# A nanobody against human mitochondrial dUTPase

The surface this nanobody covers on human mitochondrial deoxyuridine 5'-triphosphate nucleotidohydrolase (dUTPase) consists of strands, neighbouring loops and the N-terminal segment. It mixes hydrophobic side chains with charged groups and exposed backbone.

Target sequence: ASTVGAAGWKGELPKAGGSPAPGPETPAISPSKRARPAEVGGMQLRFARLSEHATAPTRGSARAAGYDLYSAYDYTIPPMEKAVVKTDIQIALPSGCYGRVAPRSGLAAKHFIDVGAGVIDEDYRGNVGVVLFNFGKEKFEVKKGDRIAQLICERIFYPEIEEVQALDDTERGSGGFGSTGKN

Starting nanobody: EVQLVESGGGVVQPGGSLRLSCAASGFTFRNYWMSWVRQAPGKGPEWVSWIINYSGFAFYADSVKGRFTISRDNSKNTLYLQMNSLRPEDTALYYCARDGTNGSPESYDYSSQGTLVTVSS

Structure prediction before any mutation:
Amino acid sequence: ASTVGAAGWKGELPKAGGSPAPGPETPAISPSKRARPAEVGGMQLRFARLSEHATAPTRGSARAAGYDLYSAYDYTIPPMEKAVVKTDIQIALPSGCYGRVAPRSGLAAKHFIDVGAGVIDEDYRGNVGVVLFNFGKEKFEVKKGDRIAQLICERIFYPEIEEVQALDDTERGSGGFGSTGKN
Amino acid sequence: EVQLVESGGGVVQPGGSLRLSCAASGFTFRNYWMSWVRQAPGKGPEWVSWIINYSGFAFYADSVKGRFTISRDNSKNTLYLQMNSLRPEDTALYYCARDGTNGSPESYDYSSQGTLVTVSS
């Protein structure tokens, strides 16, 4: 099949050029009136729905590592194949974070489903897609509204890259197992 | 104001190679998933390949797997299709398309006009 189960193209004609479809302009809703809880840890993950099929990200507790991501459509993933599952949300990550799309533990453990290509750059504003690999022997069905992955906001640094002629040595060097060698 | 302009089509012998390019403007290219679509004479459109905007992860129709490679250069706002081991059945009008954000994976909201690829012995 032309990746019908993975990519989901079934019979909709490409839209011709002309008037662009109505798309989200900048949302009218602004958090600019909020207090500055950055001194108190008031970061926000903002999102917008790109269609009626989207489900808002959720987390199971206030301290959960990630926010659940939900499929906007039905998919069938054959054994040893992959699919990109659309969530139909867009996000705005907090400054200094990237987004990591990570597996749900149950899908990996019970169904041999893994998540690929899980880095979302800080400035990305497109539809959040979840790449799923099916390493199992059976087809895997995704239904609209299923939890398929989690999104983790991870703080990172953006260092400048510098090329040097040689690096200084460290206690560990290239050995990997500390300083004691085998004799 | 969204514009997609493709190039690189032409006539090639079976087994040959071509590289198509699609220059994008009028939108933030790196935020959109992109596709190549082809339409053979007398037939409807066929998805060839699809690439997400981050990590370069790509998908292909069964008919082209192993022969075609989609890629993108977000710094140049350009989408590419490397076509190797071309066959007469690859003869078609090839165009690039921007994946729509309005809820269907098959949806496009803009496409280019197309460049003809002819594979003939």
């Amino acid at each position: 099949a032309s990746t019908v189960g993975a990519a989901g193209w079934k019979g909709e004609l490409p839209k011709a050029g002309g008037s662009p479809a109505p798309g989200p302009e900048t949302p009218a809703i602004s958090p600019s009136k909020r207090a500055r809880p950055a001194e108190v840890g008031g970061m926000q993950l903002r999102f917008a729905r790109l269609s009626e099929h989207a489900t808002a990200p959720t987390r199971g507790s206030a301290r959960a590592a990630g926010y659940d991501l939900y499929s906007a459509y039905d998919y069938t993933i054959p054994p040893m194949e992959k699919a990109v599952v659309k969530t139909d949300i867009q996000i705005a990550l907090p400054s200094g974070c990237y987004g990591r799309v990570a597996p749900r533990s149950g899908l990996a453990a019970k169904h041999f489903i893994d998540v690929g290509a899980g880095v979302i750059d800080e400035d990305y504003r497109g539809n959040v897609g979840v790449v799923l690999f099916n390493f199992g022997k059976e087809k895997f069905e995704v239904k609209k509204g299923d939890r398929i992955a989690q999104l983790i906001c991870e703080r990172i640094f953006y260092p400048e890259i510098e090329e040097v002629q040689a690096l200084d040595d460290t206690e560990r060097g290239s050995g990997g197992f500390g300083s004691t060698g085998k004799n | 104001e969204v514009q997609l302009v493709e190039s690189g089509g032409g006539v090639v012998q079976p087994g040959g190679s071509l590289r198509l390019s699609c220059a994008a403007s009028g939108f933030t290219f790196r935020n959109y998933w992109m596709s190549w679509v082809r339409q053979a004479p007398g037939k409807g459109p066929e998805w060839v390949s699809w690439i997400i905007n981050y990590s370069g992860f790509a998908f292909y129709a069964d008919s082209v797997k192993g022969r075609f490679t989609i890629s993108r250069d977000n710094s140049k706002n350009t989408l590419y299709l490397q076509m190797n081991s071309l066959r007469p059945e690859d003869t078609a009008l090839y165009y690039c398309a921007r994946d729509g954000t309005n809820g269907s994976p098959e949806s496009y909201d803009y496409s280019s006009q197309g460049t003809l690829v002819t594979v003939s012995s």

All structures and binding effects described here are computed, and none has been measured. Each variant is compared with the parent sequence, the best design up to that point. Residues are numbered sequentially along each chain, without an antibody numbering scheme.

## The nanobody's three binding loops

Set against the parent sequence, the N31M, S55L and S104H variant has inferior predicted binding. Neither it nor the starting nanobody can be placed reliably on the target, so contacts cannot explain the loss.

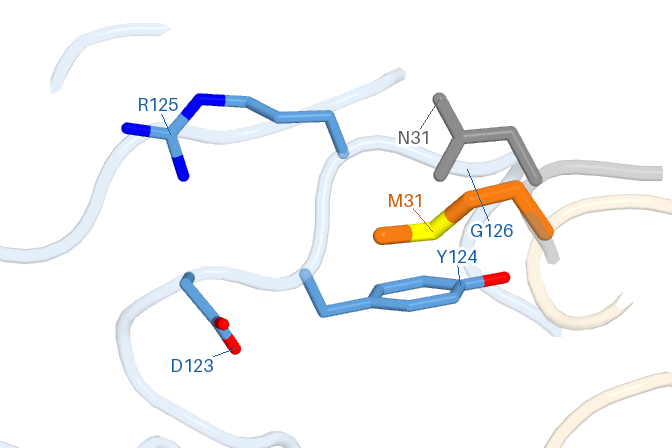
N31M with target Asp123, Tyr124, Arg125 and Gly126, showing the old side chain in gray, the new in orange and target residues in blue. In every panel, a dashed line is a polar contact in that particular model; the description keeps to bonds found in a majority of the models.

With N53D, A58P and E106F, the binder is predicted to grip the target worse. Its position remains uncertain, and the three effects cannot be separated.

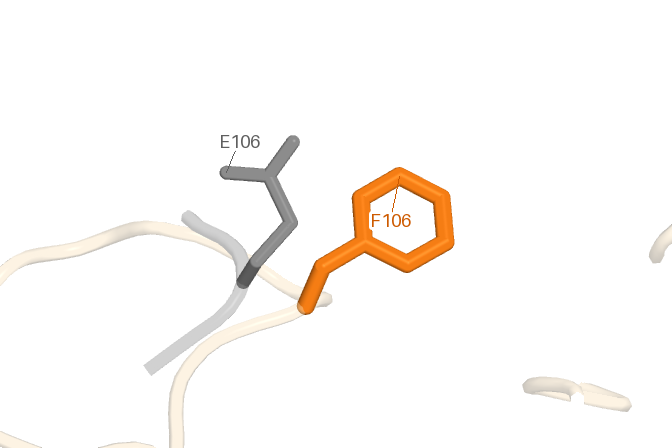
E106F, with the old binder laid onto the new pose and no target residue close enough to draw.

Together, P105M and Y110L are roughly neutral for predicted affinity. Both replace a ring with a flexible hydrophobic side chain, and no dependable pose emerges. The starting sequence remains the parent.

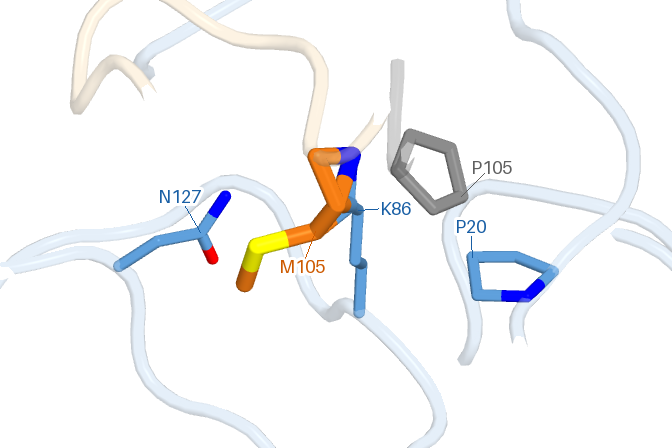
P105M with target Pro20, Lys86 and Asn127, the old binder overlaid on the new pose.

E106F alone binds better in the model and is carried forward. The complex now has a credible pose, although binder Phe106 makes no lasting target contact, so the benefit may be indirect, perhaps from removing glutamate's charge. The earlier loss therefore appears to come from N53D, A58P or both.

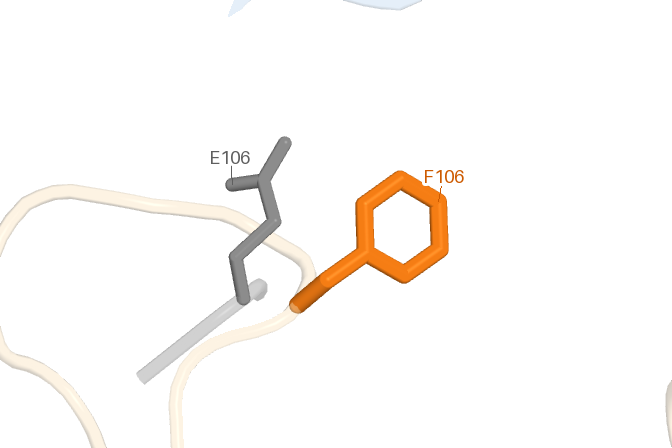
E106F, with the old binder overlaid and no target residue within drawing distance.

## The third loop and its neighbours

Consider P105I: predicted affinity is lowered. Binder Pro105 rests against target Tyr73 and Tyr75, and its backbone hydrogen-bonds to target Lys86. Isoleucine keeps that bond and Tyr73 but loses Tyr75, while the shifted pose separates binder Asn31 from target Arg125. Proline's compact ring probably fits the two tyrosines better.

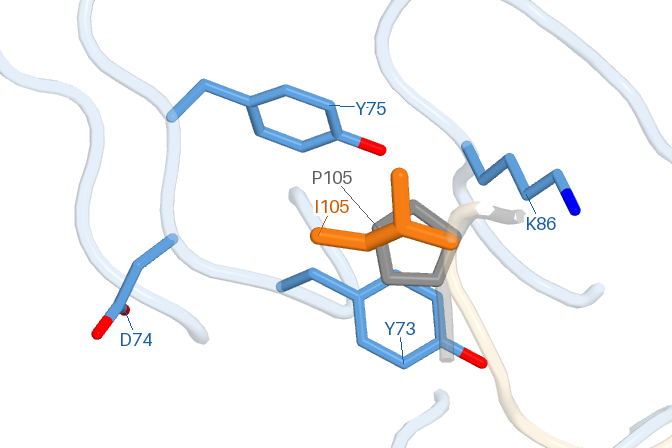
P105I with target Tyr73, Asp74, Tyr75 and Lys86.

Compared with the parent sequence, Y108M has far inferior predicted binding. Binder Tyr108 has no persistent target contact, yet methionine leaves the complex without a reliable pose. Direct contacts do not explain this; the aromatic ring may support the loop's shape.

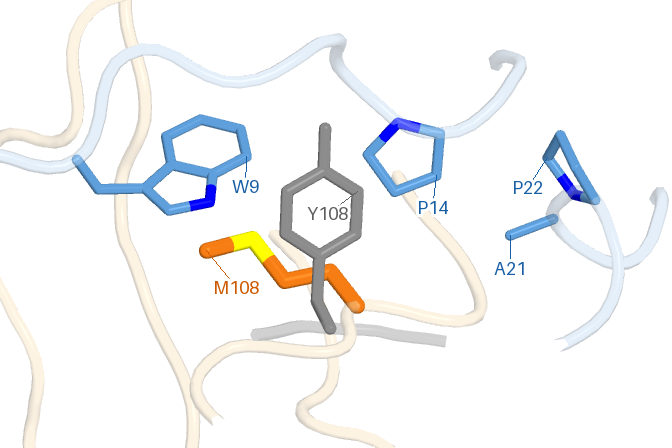
Y108M with target Trp9, Pro14, Ala21 and Pro22.

With R30Y, G103M and Y108K, the modelled grip is far worse. In the parent, binder Arg30 only grazes target Asp123 and Tyr124, and binder Gly103 grazes target His53 and Tyr73. The variant cannot be placed with confidence. Losing Tyr108 again is a plausible cause, though the other mutations may contribute.

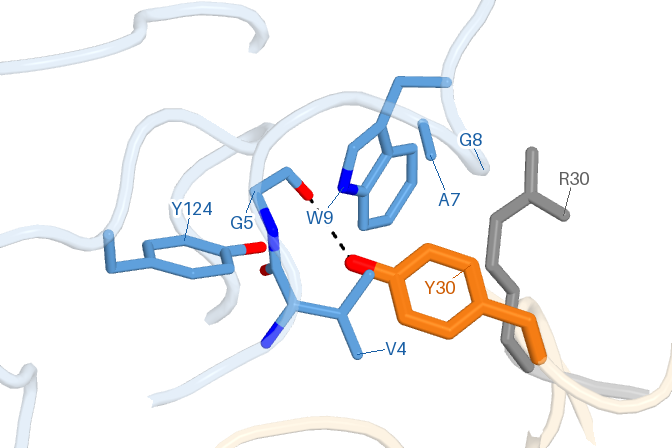
R30Y with target Val4, Trp9, Tyr124 and nearby residues, the old binder overlaid.

The F59E and T101F pair sharply reduces predicted affinity. In the parent, binder Phe59 lies against target Lys82, Ala83 and Val84, while binder Thr101 hydrogen-bonds to the backbone of target Leu50 and touches Asp88. No trustworthy pose survives. Glutamate probably covers the Val84 patch poorly, but its effect is not isolated.

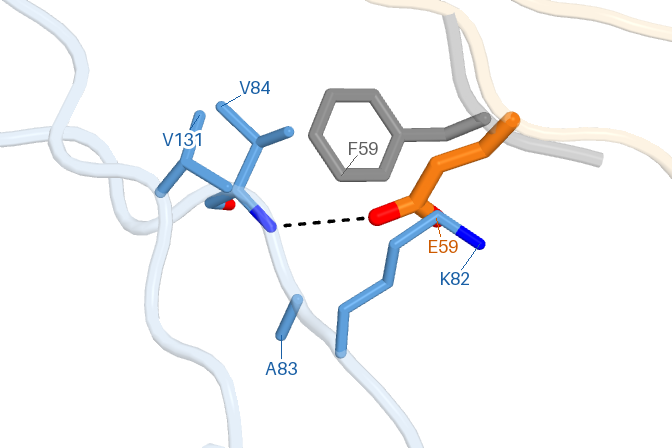
F59E with target Lys82, Ala83, Val84 and Val131.

## Around target Tyr73 and Lys86

N102M is expected to bind worse. Binder Asn102 only brushes target Tyr73, whereas methionine meets target Ala21 in a shifted pose. Binder Arg30 gains a salt bridge to target Asp121, but binder Asn31 loses target Arg125. The new contacts apparently do not repay the rearrangement.

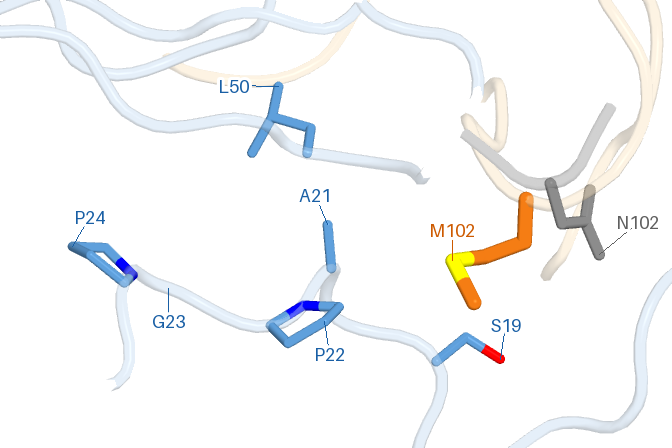
N102M with target Ser19, Ala21 to Pro24, and Leu50.

Consider S104P: computed affinity is essentially unchanged, and the parent sequence stays. Serine and proline both make only glancing contact with target Tyr73 and Lys86. As the pose moves, the binder's first two residues reach target Ala1 while its Pro105 leaves target Tyr73, so gains and losses may cancel.

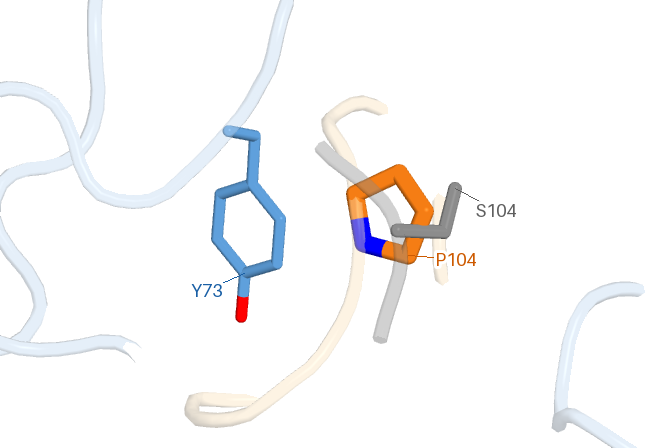
S104P with target Tyr73.

Against the parent sequence, S107D shows inferior predicted binding. Binder Ser107 lightly touches target Lys86, but in the altered pose aspartate sits near target Glu12. Repulsion between these two negative charges is a likely cause, and binder Pro105 also loses target Tyr75.

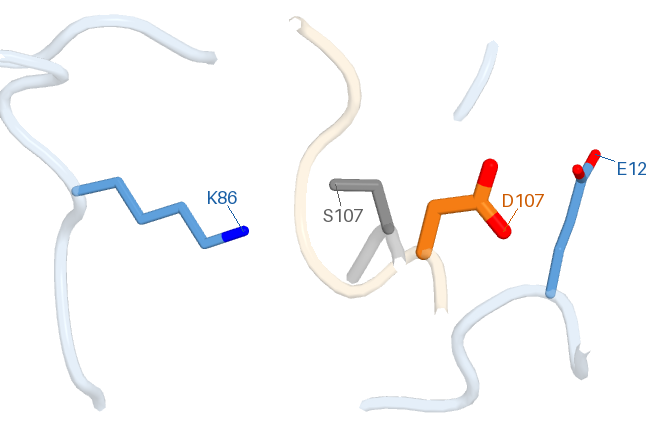
S107D with target Glu12 and Lys86.

## The target loops at Leu50 and Arg125 to Asn127

With T101G and N102S, the predicted grip is about the same, and the parent is kept. The hydrogen bond to the backbone of target Leu50 passes from binder Thr101 to Ser102, while the Gly101 backbone bonds to target Asn127. Although the pose shifts, one small hydroxyl side chain seems to stand in for another.

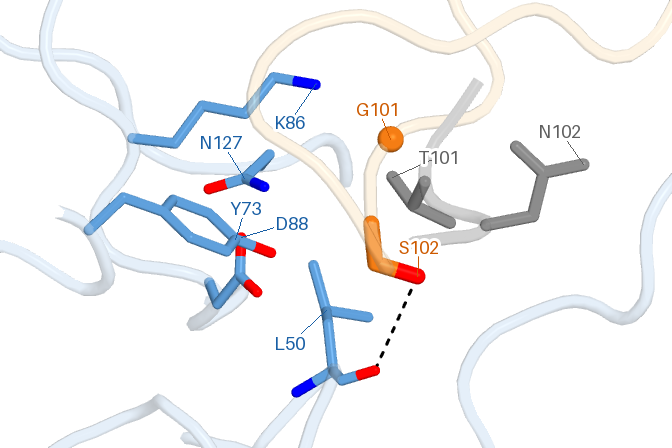
T101G and N102S with target Leu50, Tyr73, Lys86, Asp88 and Asn127, the old binder overlaid.

Combining N31D and P105K greatly reduces modelled affinity. In the parent, binder Asn31 hydrogen-bonds to the backbone of target Arg125, and binder Pro105 sits on target Tyr73 and Tyr75. The variant has no reliable pose. The P105I result makes the loss of proline a reasonable suspect, without proving it responsible.

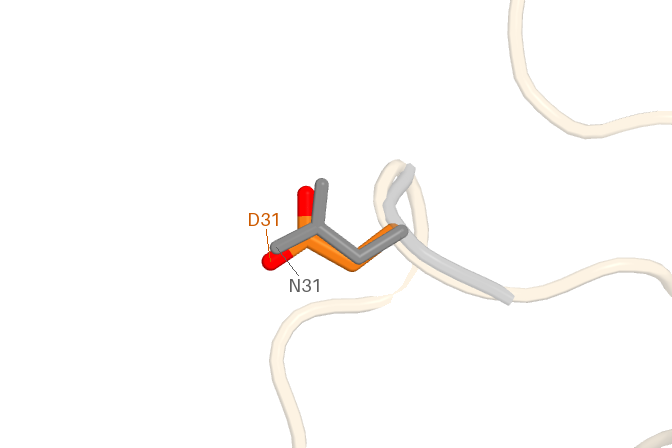
N31D, with the old binder overlaid and no target residue near enough to draw.

The N102W and D109L variant is predicted to bind far worse. Binder Asn102 scarcely reaches target Tyr73 and binder Asp109 has no stable target contact, yet the pose becomes uncertain. Tryptophan's bulk or the lost charge could disturb the loop, but the contacts do not settle this.

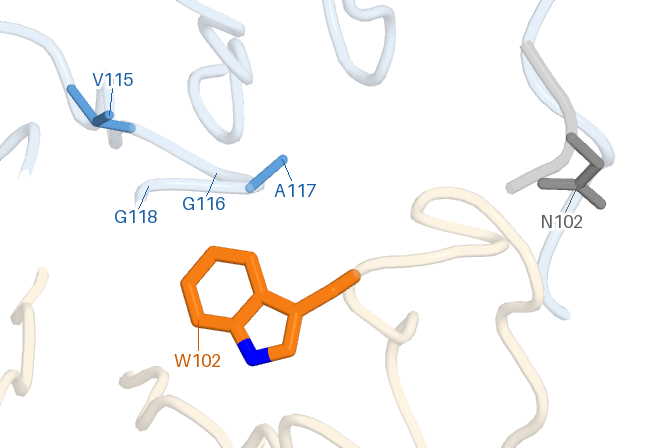
N102W with target Val115, Gly116, Ala117 and Gly118, the old binder overlaid.

Consider G100K with T101L: predicted affinity is raised, and both join the parent sequence. Binder Lys100 keeps glycine's backbone hydrogen bond to target Lys86. Binder Leu101 gives up threonine's bond to target Leu50, instead lying against Gly126 and bonding through its backbone to Asn127.

In the shifted pose, binder Asn102 takes over the Leu50 bond, and the binder's Gly103 backbone gains one to target Lys86. This network may explain the gain, though neither mutation can be credited alone.

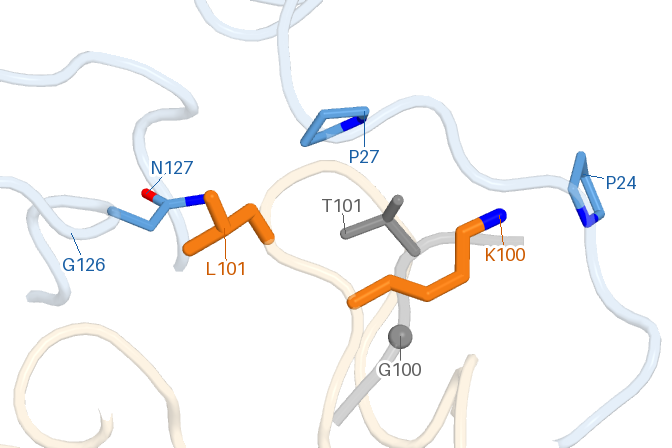
G100K and T101L with target Pro24, Pro27, Gly126 and Asn127, the old binder overlaid.

Set against this parent, the N31D, N102S and S104P variant has slightly superior predicted binding, and all three are carried forward. Binder Asp31 stays against target Arg125 and Gly126 but loses asparagine's hydrogen bonds to them. Binder Ser102 keeps the bond to target Leu50 while dropping those to Thr26 and Tyr73. Binder Pro104 now sits firmly against target Tyr73, and this contact or a stiffer loop may offset the lost bonds.

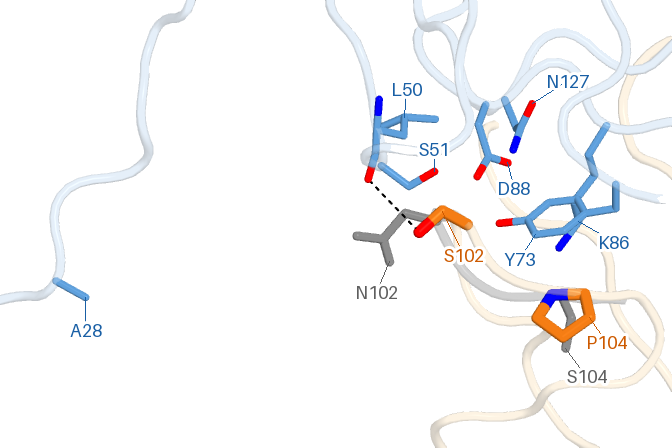
N102S and S104P with target Leu50, Tyr73, Lys86, Asn127 and nearby residues.

With D31N, I52L and S102N, the computed grip is worse, so the parent stands. Binder Asn31 regains its bonds to target Arg125 and Gly126, binder Leu52 still touches target Val84, and binder Asn102 still holds target Leu50. These local contacts do not explain the decline. The pose shift may matter, since it separates binder Tyr95 from target Leu13 and breaks the bond from binder Gly103 to target Tyr73.

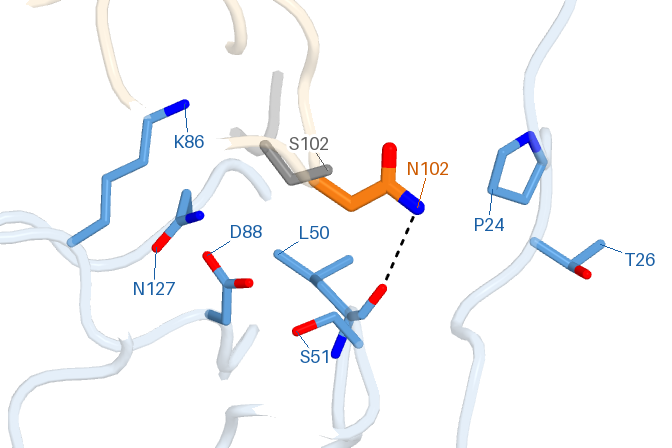
S102N with target Thr26, Leu50, Ser51, Asn127 and nearby residues.

## The whole interface

The best design carries N31D, G100K, T101L, N102S, S104P and E106F. It is predicted to bind far better than the starting nanobody, with moderate confidence in the modelled interface.

Final sequence: EVQLVESGGGVVQPGGSLRLSCAASGFTFRDYWMSWVRQAPGKGPEWVSWIINYSGFAFYADSVKGRFTISRDNSKNTLYLQMNSLRPEDTALYYCARDKLSGPPFSYDYSSQGTLVTVSS

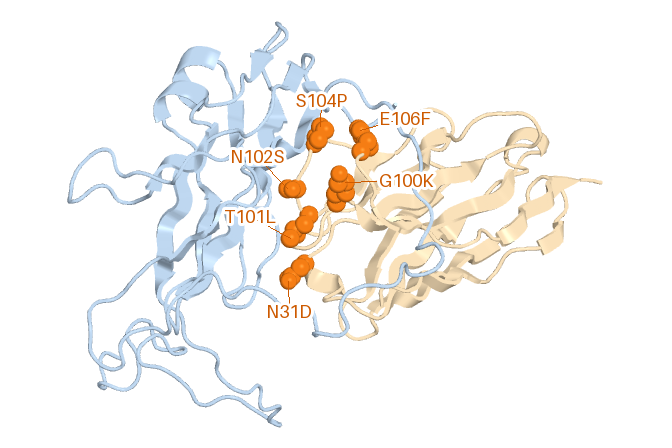
The final complex, with the target pale blue, the binder pale orange and side chains that differ from the start as orange spheres.

The predictions favor a third loop that combines backbone hydrogen bonds with close hydrophobic packing. Target Lys86 takes a salt bridge from binder Asp99 and bonds from the backbones of Lys100 and Gly103. Target Leu50 is served by leucine at binder position 101 and a small hydrogen-bond donor at 102. Binder prolines 104 and 105 cover target Tyr73 and Tyr75.

Around this centre, the models favor aromatic side chains on nonpolar patches. Binder Trp33, Trp50 and Phe59 gather around target Val84. In the final pose, binder Phe106 reaches target Thr3, Ala6 and Trp9, and binder Tyr108 lies against target Leu13 and Pro14.

In the binder, the predictions disfavor replacing Tyr108 or Pro105, placing a bulky residue at 102, and having an acidic side chain at 106 or 107. An acid at 59 is also suspect, though that evidence comes only from a pair of mutations.